Scientist: The target is antibiotic biosynthesis monooxygenase from Gammaproteobacteria: MIYVTAELQIKPEVDLIQAKQQIQTFCSDMESEVGCVQATATYDVEDERRVILWERYQDQAAIEAHFAMPHTQAFIALGLTELVKATNSRF

The starting nanobody is: QVQLVESGGGLVQAGGSLRLSCAASGFTGDYYMVAWYRQAPGKEREWVAAIFSLSGSTKYADSVKGRFTISRDNAKNTVYLQMNSLKPEDTAVYYCYVLDSKEYWGQGTQVTVSA

The two are predicted to dock like this:
């Protein structure tokens, strides 16, 4: 089991309500992946444009499969956010 | 600090070929994925191809499958996109995207395919 926190920044020119809706749809699509156990978006209490995605994957191969998914590629292409930092951890 | 330098764009007639390059420097470890995206005038940016460092696997958008090949030269820390059988609809700015613990975008290289 690999735990991932992905910190995203919603770009200032992007509509916040639209961005949150797209992020929620993305998380829903991520949880449809065989190897993705969790995808939960939370928003910084002082700045809703700062997002933490709480993700869990079965293994490293599941993470590669995640980035190969059409929904992941489409989300990146939308360009609503910048990835500030992803941290992978395990017990 | 990662820096990306794209090259190889240009004007080509339909049916022709181009080879794009993305040279990356400043990695402290291996990158996770390199991908190519493209954006045509008046259209949304779309994914084209990706190569993964762990497995070495490659993936392609349906619109380019069989015509484009992504590859990596580890010695030069460079990723290539060989584009064959080019069509006018391939006309776009092509962007290199590198994923490590952070994401990085190149500035883009113009590809123009004339009828």
């Amino acid at each position: 089991m690999i735990y991932v926190t992905a910190e995203l920044q919603i770009k200032p020119e992007v509509d916040l309500i639209q961005a949150k809706q797209q992020i929620q749809t993305f998380c829903s699509d991520m949880e449809s992946e065989v190897g993705c156990v969790q995808a939960t978006a939370t928003y910084d209490v002082e700045d809703e444009r700062r997002v933490i995605l709480w993700e869990r994957y079965q293994d490293q191969a599941a993470i590669e499969a995640h980035f190969a998914m059409p929904h992941t590629q489409a989300f990146i292409a939308l360009g609503l956010t910048e990835l500030v930092k992803a941290t992978n951890s395990r017990f | 600090q990662v820096q990306l330098v794209e090259s190889g764009g240009g004007l080509v007639q339909a049916g022709g070929s181009l080879r794009l390059s993305c040279a990356a420097s400043g990695f402290t470890g291996d990158y996770y994925m390199v991908a190519w995206y493209r954006q045509a005038p008046g259209k949304e940016r779309e994914w084209v191809a990706a190569i993964f460092s762990l497995s070495g696997s490659t993936k392609y958008a349906d619109s380019v499958k069989g015509r484009f090949t992504i590859s990596r030269d580890n010695a030069k820390n460079t990723v290539y996109l060989q584009m064959n059988s080019l069509k006018p609809e391939d006309t776009a700015v092509y962007y290199c995207y590198v994923l490590d613990s952070k994401e990085y975008w190149g500035q883009g290289t113009q590809v123009t395919v004339s009828a």

All structures and outcomes here come from comparing computed models, not from measurements.

In which direction does the first mutation, E103F, push binding?

Colleague: Sharply downward, in the prediction. Our Glu103 in CDR3, numbered sequentially along the chain, rests against the target's Glu82 and Leu83 and hydrogen-bonds to the Leu83 backbone. Phenylalanine leaves no reliable bound arrangement, perhaps because this strand needs a polar partner.

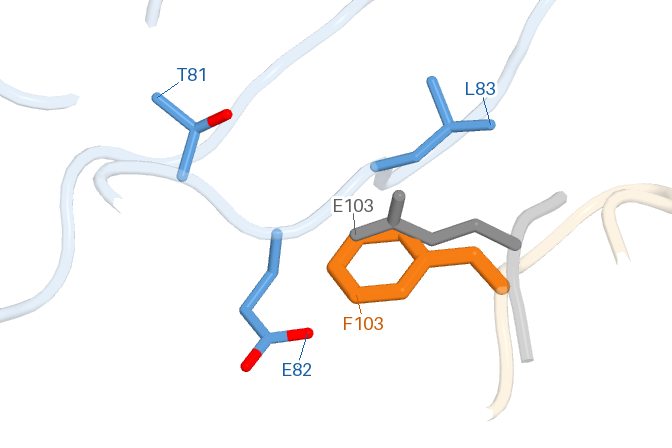
E103F beside target Thr81, Glu82 and Leu83, with the old side chain gray, the new one orange and target residues blue. Each close-up shows one of several predicted models, with close polar atoms joined by dashes; a bond that most other predictions lack is treated as absent in the text.

Scientist: Is Y31P an improvement?

Colleague: No, predicted binding is neither better nor worse. Neither residue at this CDR1 position keeps in contact with the target. The starting design remains the parent, the best so far, on which each step builds.

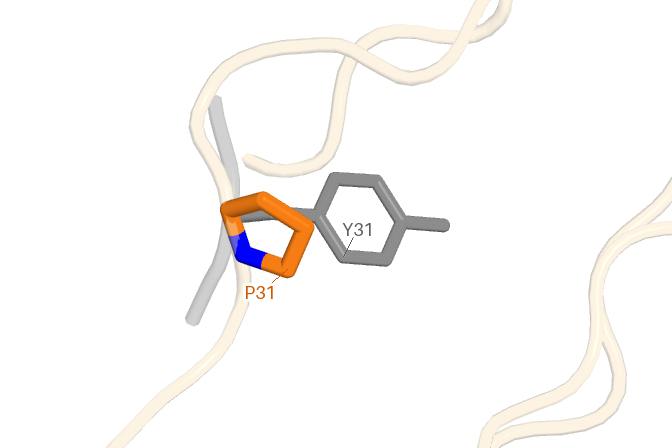
Y31P, with no target residue near enough to draw.

Scientist: Does Y97A with E103D undermine what the parent does well?

Colleague: Yes, predicted binding falls badly. In the parent's CDR3, Tyr97 covers target Ile76 and Glu103 holds target Leu83. The variant cannot be placed with confidence, and this step cannot separate the two mutations.

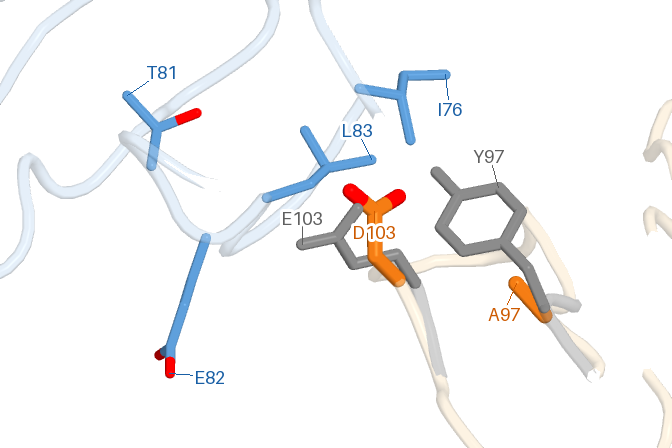
Y97A and E103D overlaid on the parent's pose, near target Ile76, Glu82 and Leu83.

Scientist: Which way do Y32H and L54T together move binding?

Colleague: Nowhere much, as modelled. Our Tyr32 in CDR1 lies against target Ile63, Glu64 and Phe67, bonding to the backbone of the first two, whereas histidine makes no lasting contact. In CDR2, Leu54 meets target Gln60, while threonine only grazes Gln60 and Glu64. The contacts don't explain why these losses cost so little.

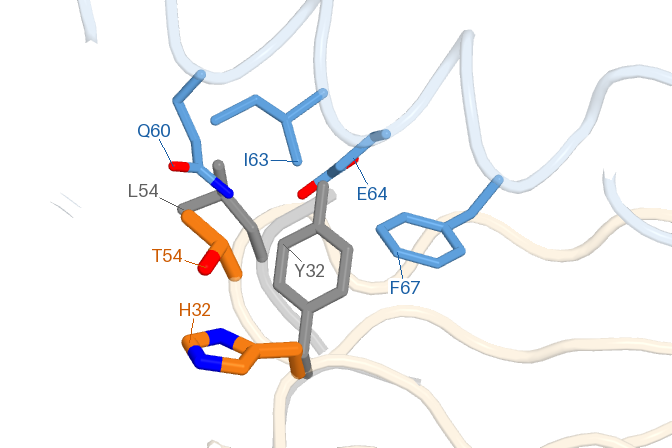
Y32H and L54T with target Gln60, Ile63, Glu64 and Phe67.

Scientist: Does E103Y improve binding?

Colleague: No, it is a large predicted regression. The complex becomes uncertain, as it does with phenylalanine. Adding a hydroxyl to the ring apparently cannot replace glutamate's hold on target Leu83.

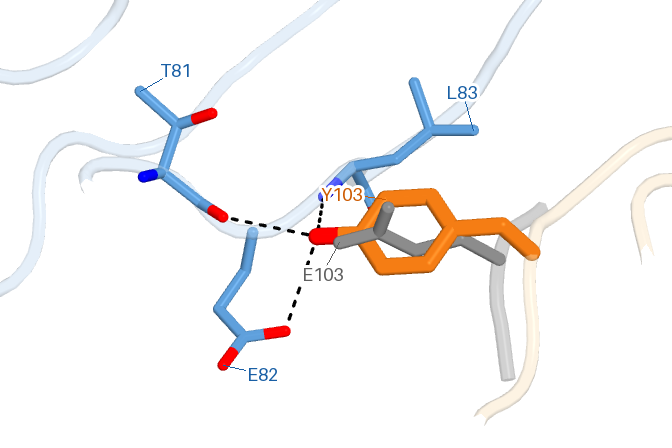
E103Y beside target Thr81, Glu82 and Leu83.

Scientist: Does F52R undermine the parent?

Colleague: Yes, severely, by prediction. Our Phe52 in CDR2 sits against Glu64, Phe67 and Ala68 on a target helix, and arginine yields no trustworthy pose. Despite the nearby glutamate, this patch seems to suit a hydrophobic ring better than a flexible, charged chain.

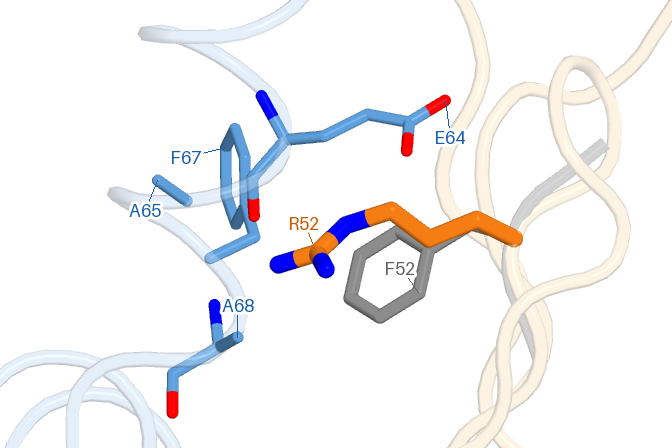
F52R overlaid on the parent's pose, near target Glu64, Phe67 and Ala68.

Scientist: Where does L99K send binding?

Colleague: Far downward, in the model. Our Leu99 in CDR3 touches target Phe67. Lysine keeps that contact and reaches target Leu83, while our Tyr31 gains target Gln60 and our Phe52 loses target Ala68. Placing a charge between hydrophobic side chains probably outweighs the added contact.

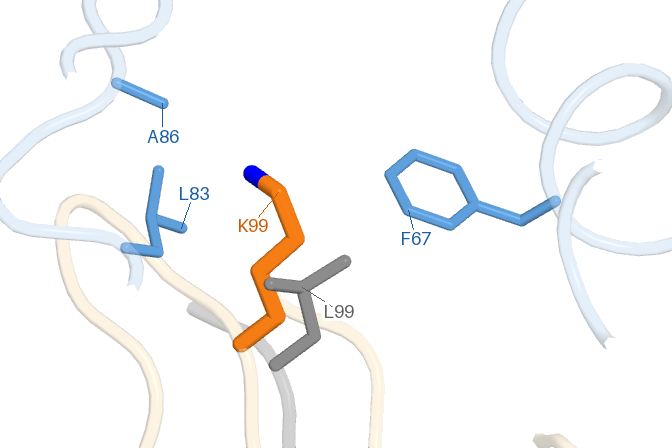
L99K among target Phe67, Leu83 and Ala86.

Scientist: Does K102R with E103D represent an improvement?

Colleague: Yes, a predicted improvement, and this becomes the parent. In CDR3, Lys102 only brushes target Leu83 and Val84, but arginine lies against Val84 and hydrogen-bonds to its backbone. Our Asp103 keeps glutamate's contacts and adds a backbone-to-backbone bond with target Leu83, and our Arg45 gains target Ala77.

The loop seems to fit the strand more closely, though neither mutation can take the credit alone. Since aspartate is acceptable here, Y97A looks the likelier cause of the earlier pair's decline.

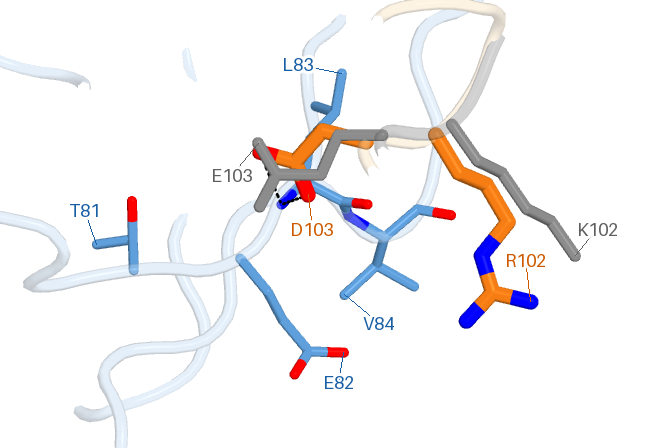
K102R and E103D along target Glu82, Leu83 and Val84.

Scientist: Does D103Y undermine this new parent?

Colleague: Yes, expected binding drops steeply. Aspartate's hydrogen bonds to target Leu83 give way to a complex with no dependable pose, again suggesting that a ring fits poorly here.

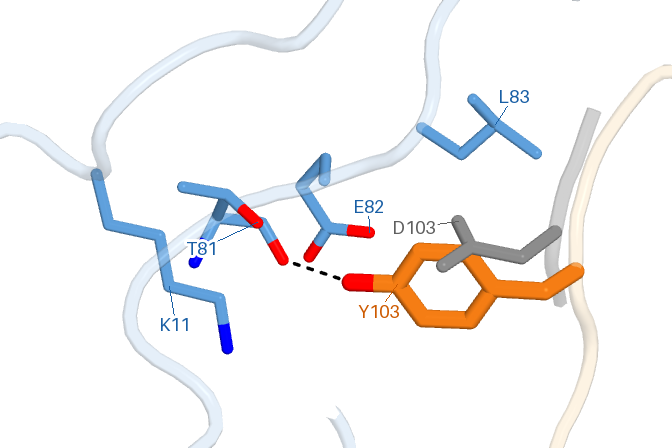
D103Y with target Lys11, Thr81, Glu82 and Leu83.

Scientist: In which direction does M33G push binding?

Colleague: Strongly downward, as computed. Our Met33 in CDR1 hardly reaches target Phe67, so direct contact doesn't explain why the variant's placement becomes uncertain. Glycine may loosen the loop or remove support from its neighbours.

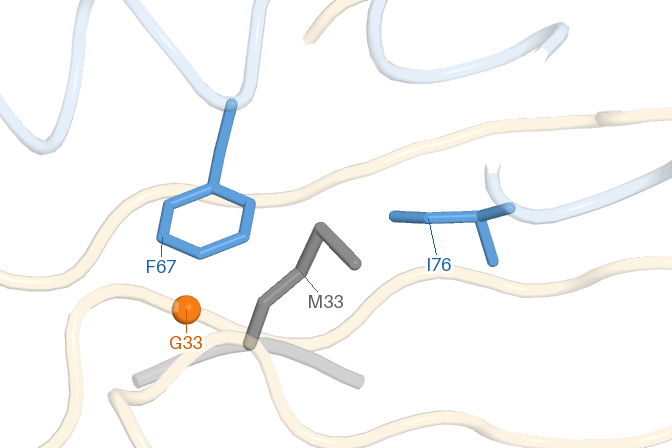
M33G near target Phe67 and Ile76.

Scientist: Is L99F an improvement?

Colleague: No, a major predicted regression. The ring adds target Leu83 to leucine's contact with Phe67, and our Met33 also settles against Phe67. However, our Asp103 loses its backbone-to-backbone bond with target Leu83, so the extra bulk may displace CDR3.

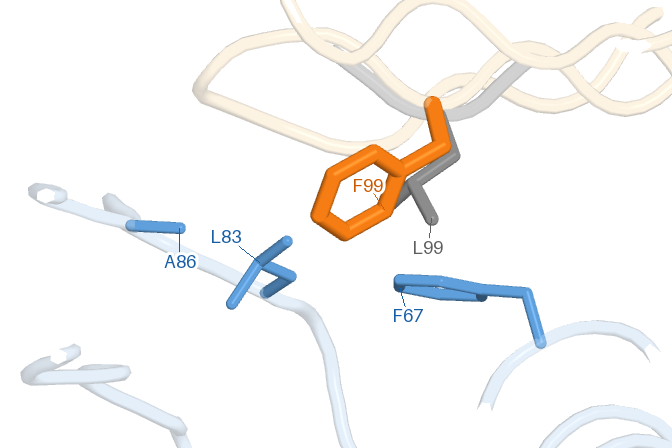
L99F among target Phe67, Leu83 and Ala86.

Scientist: Does D100W undercut the parent?

Colleague: Yes, modelled binding is worse. Our Asp100 in CDR3 just skims target Leu83, and tryptophan finds no stable contact. That small difference offers no clear explanation.

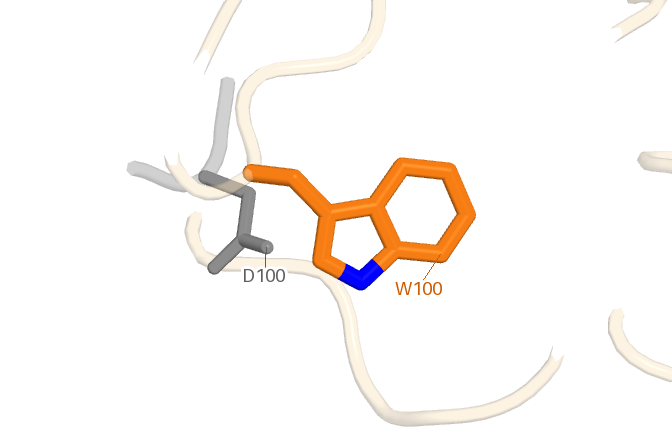
D100W, with no target residue close enough to show.

Scientist: Which way does Y32F move binding?

Colleague: Upward, in the prediction, making this the parent. Although our Tyr32 contacts the target helix in the starting design, after K102R and E103D it only grazes target Gln60. Phenylalanine nestles against target Ile63, Glu64 and Phe67, perhaps because it has no hydroxyl to accommodate. Our Arg45 also switches from resting on target Ala77 to hydrogen-bonding with its backbone.

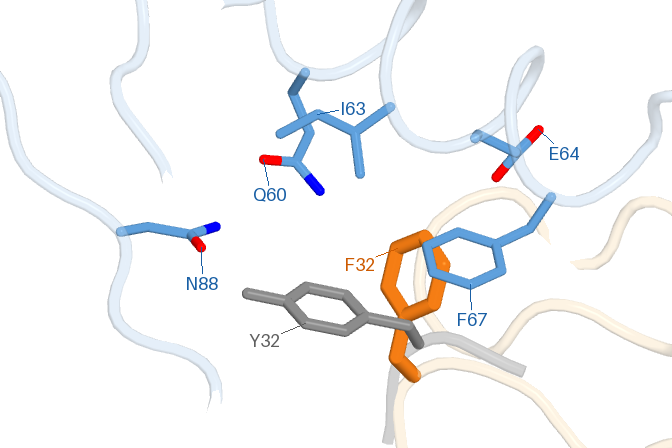
Y32F with target Gln60, Ile63, Glu64 and Phe67.

Scientist: Does D100L improve on that?

Colleague: No, predicted binding is about level, so Asp100 stays. Leucine gives up aspartate's faint touch on target Leu83 and finds no steady partner. Meanwhile our Met33 gains target Phe67, and our Phe52 loses target Ala68.

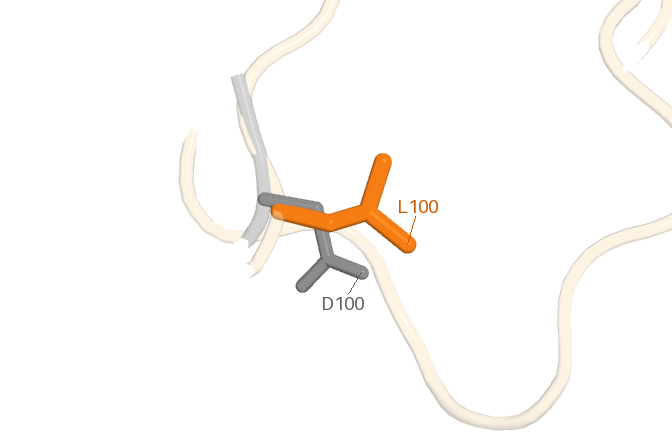
D100L, with no target residue within drawing range.

Scientist: Does S101Q undermine the parent?

Colleague: No, it keeps pace in the model, though it isn't carried forward. Both residues at this CDR3 position bond backbone to backbone with target Ala86, which probably explains why the side chain can change.

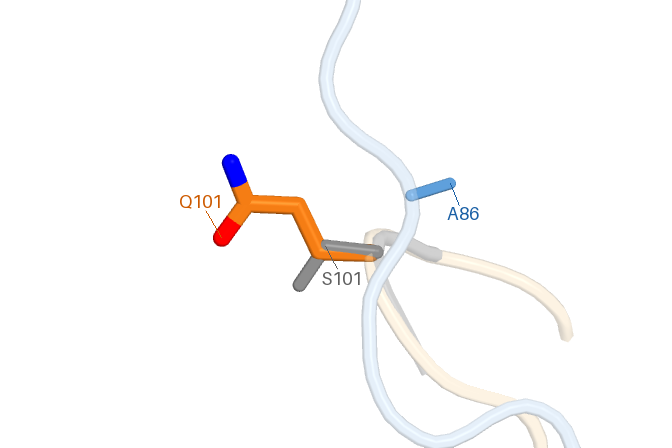
S101Q beside target Ala86.

Scientist: Where does L99F push binding now that the parent carries Phe32?

Colleague: Far downward again, as predicted. The ring extends beyond target Phe67 to Leu83 and Ala86, and our Met33 and Arg102 gain contact with target Phe67 and Val84, respectively. But our Arg45 loses its bond to target Ala77, and our Phe52 loses target Ala68. Filling this space further seems to disturb the fit elsewhere.

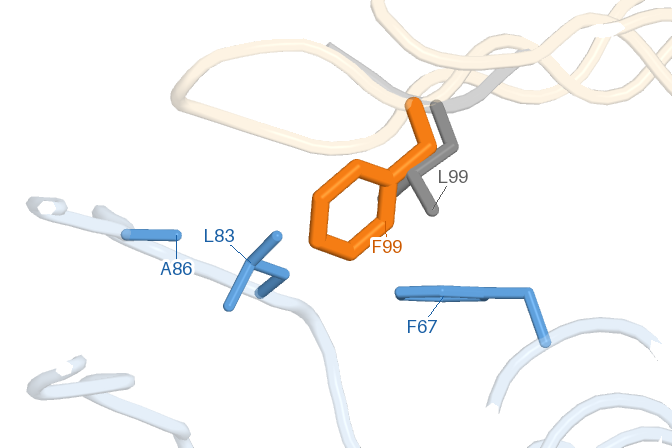
L99F with target Phe67, Leu83 and Ala86.

Scientist: Is S101R with D103W an improvement?

Colleague: No, a large computed regression. Our Arg101 preserves the backbone bond to target Ala86, while Trp103 lies against target Glu82 and Leu83 without aspartate's hydrogen bonds. Our Met33 gains target Phe67, but our Arg45 loses its bond to target Ala77 and our Phe52 leaves target Ala68. The other aromatic mutations at 103 make tryptophan the likelier culprit, though it isn't isolated here.

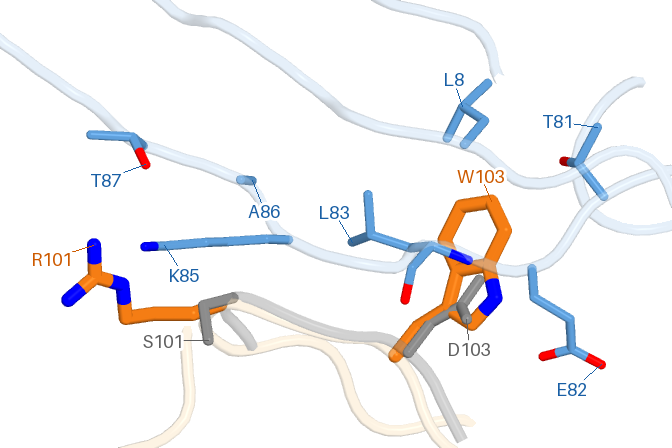
S101R and D103W near target Glu82, Leu83, Lys85 and Ala86.

Scientist: Which design comes out best overall?

Colleague: The one carrying Y32F, K102R and E103D, which has a confidently modelled interface and is predicted to bind far better than the start: QVQLVESGGGLVQAGGSLRLSCAASGFTGDYFMVAWYRQAPGKEREWVAAIFSLSGSTKYADSVKGRFTISRDNAKNTVYLQMNSLKPEDTAVYYCYVLDSRDYWGQGTQVTVSA

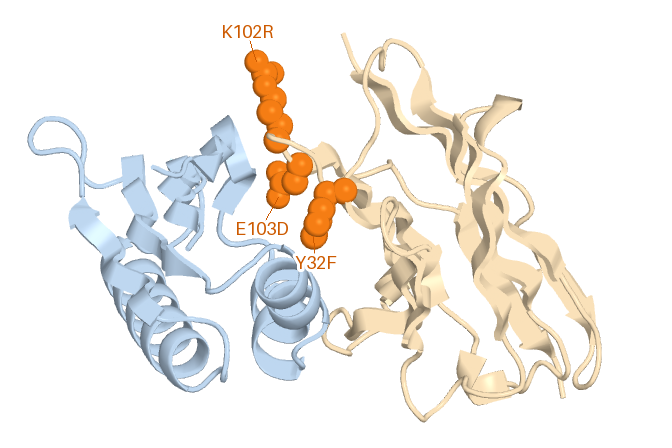
The final complex, with the target pale blue, the binder pale orange and the side chains changed by Y32F, K102R and E103D as orange spheres.

Scientist: So what does this target want from a binder?

Colleague: The predictions favor hydrophobic side chains around target Phe67: phenylalanine at binder positions 32 and 52, and leucine at 99. Nearby, our Ser55 bonds to target Glu64 and our Lys59 meets target Ala68. Our Tyr97 and framework residues Tyr37, Arg45, Trp47 and Trp105 cover the target's helical Gln73, Ile76 and Ala77, mostly with aromatic rings.

Along the target strand, they favor backbone pairing from binder positions 101 and 103 to Ala86 and Leu83, with arginine at 102 alongside a small, acidic aspartate at 103. In the binder, they argue against aromatics at 103, lysine or phenylalanine at 99, arginine at 52, glycine at 33 and tryptophan at 100. Extra contact seems worth little when it costs those backbone hydrogen bonds.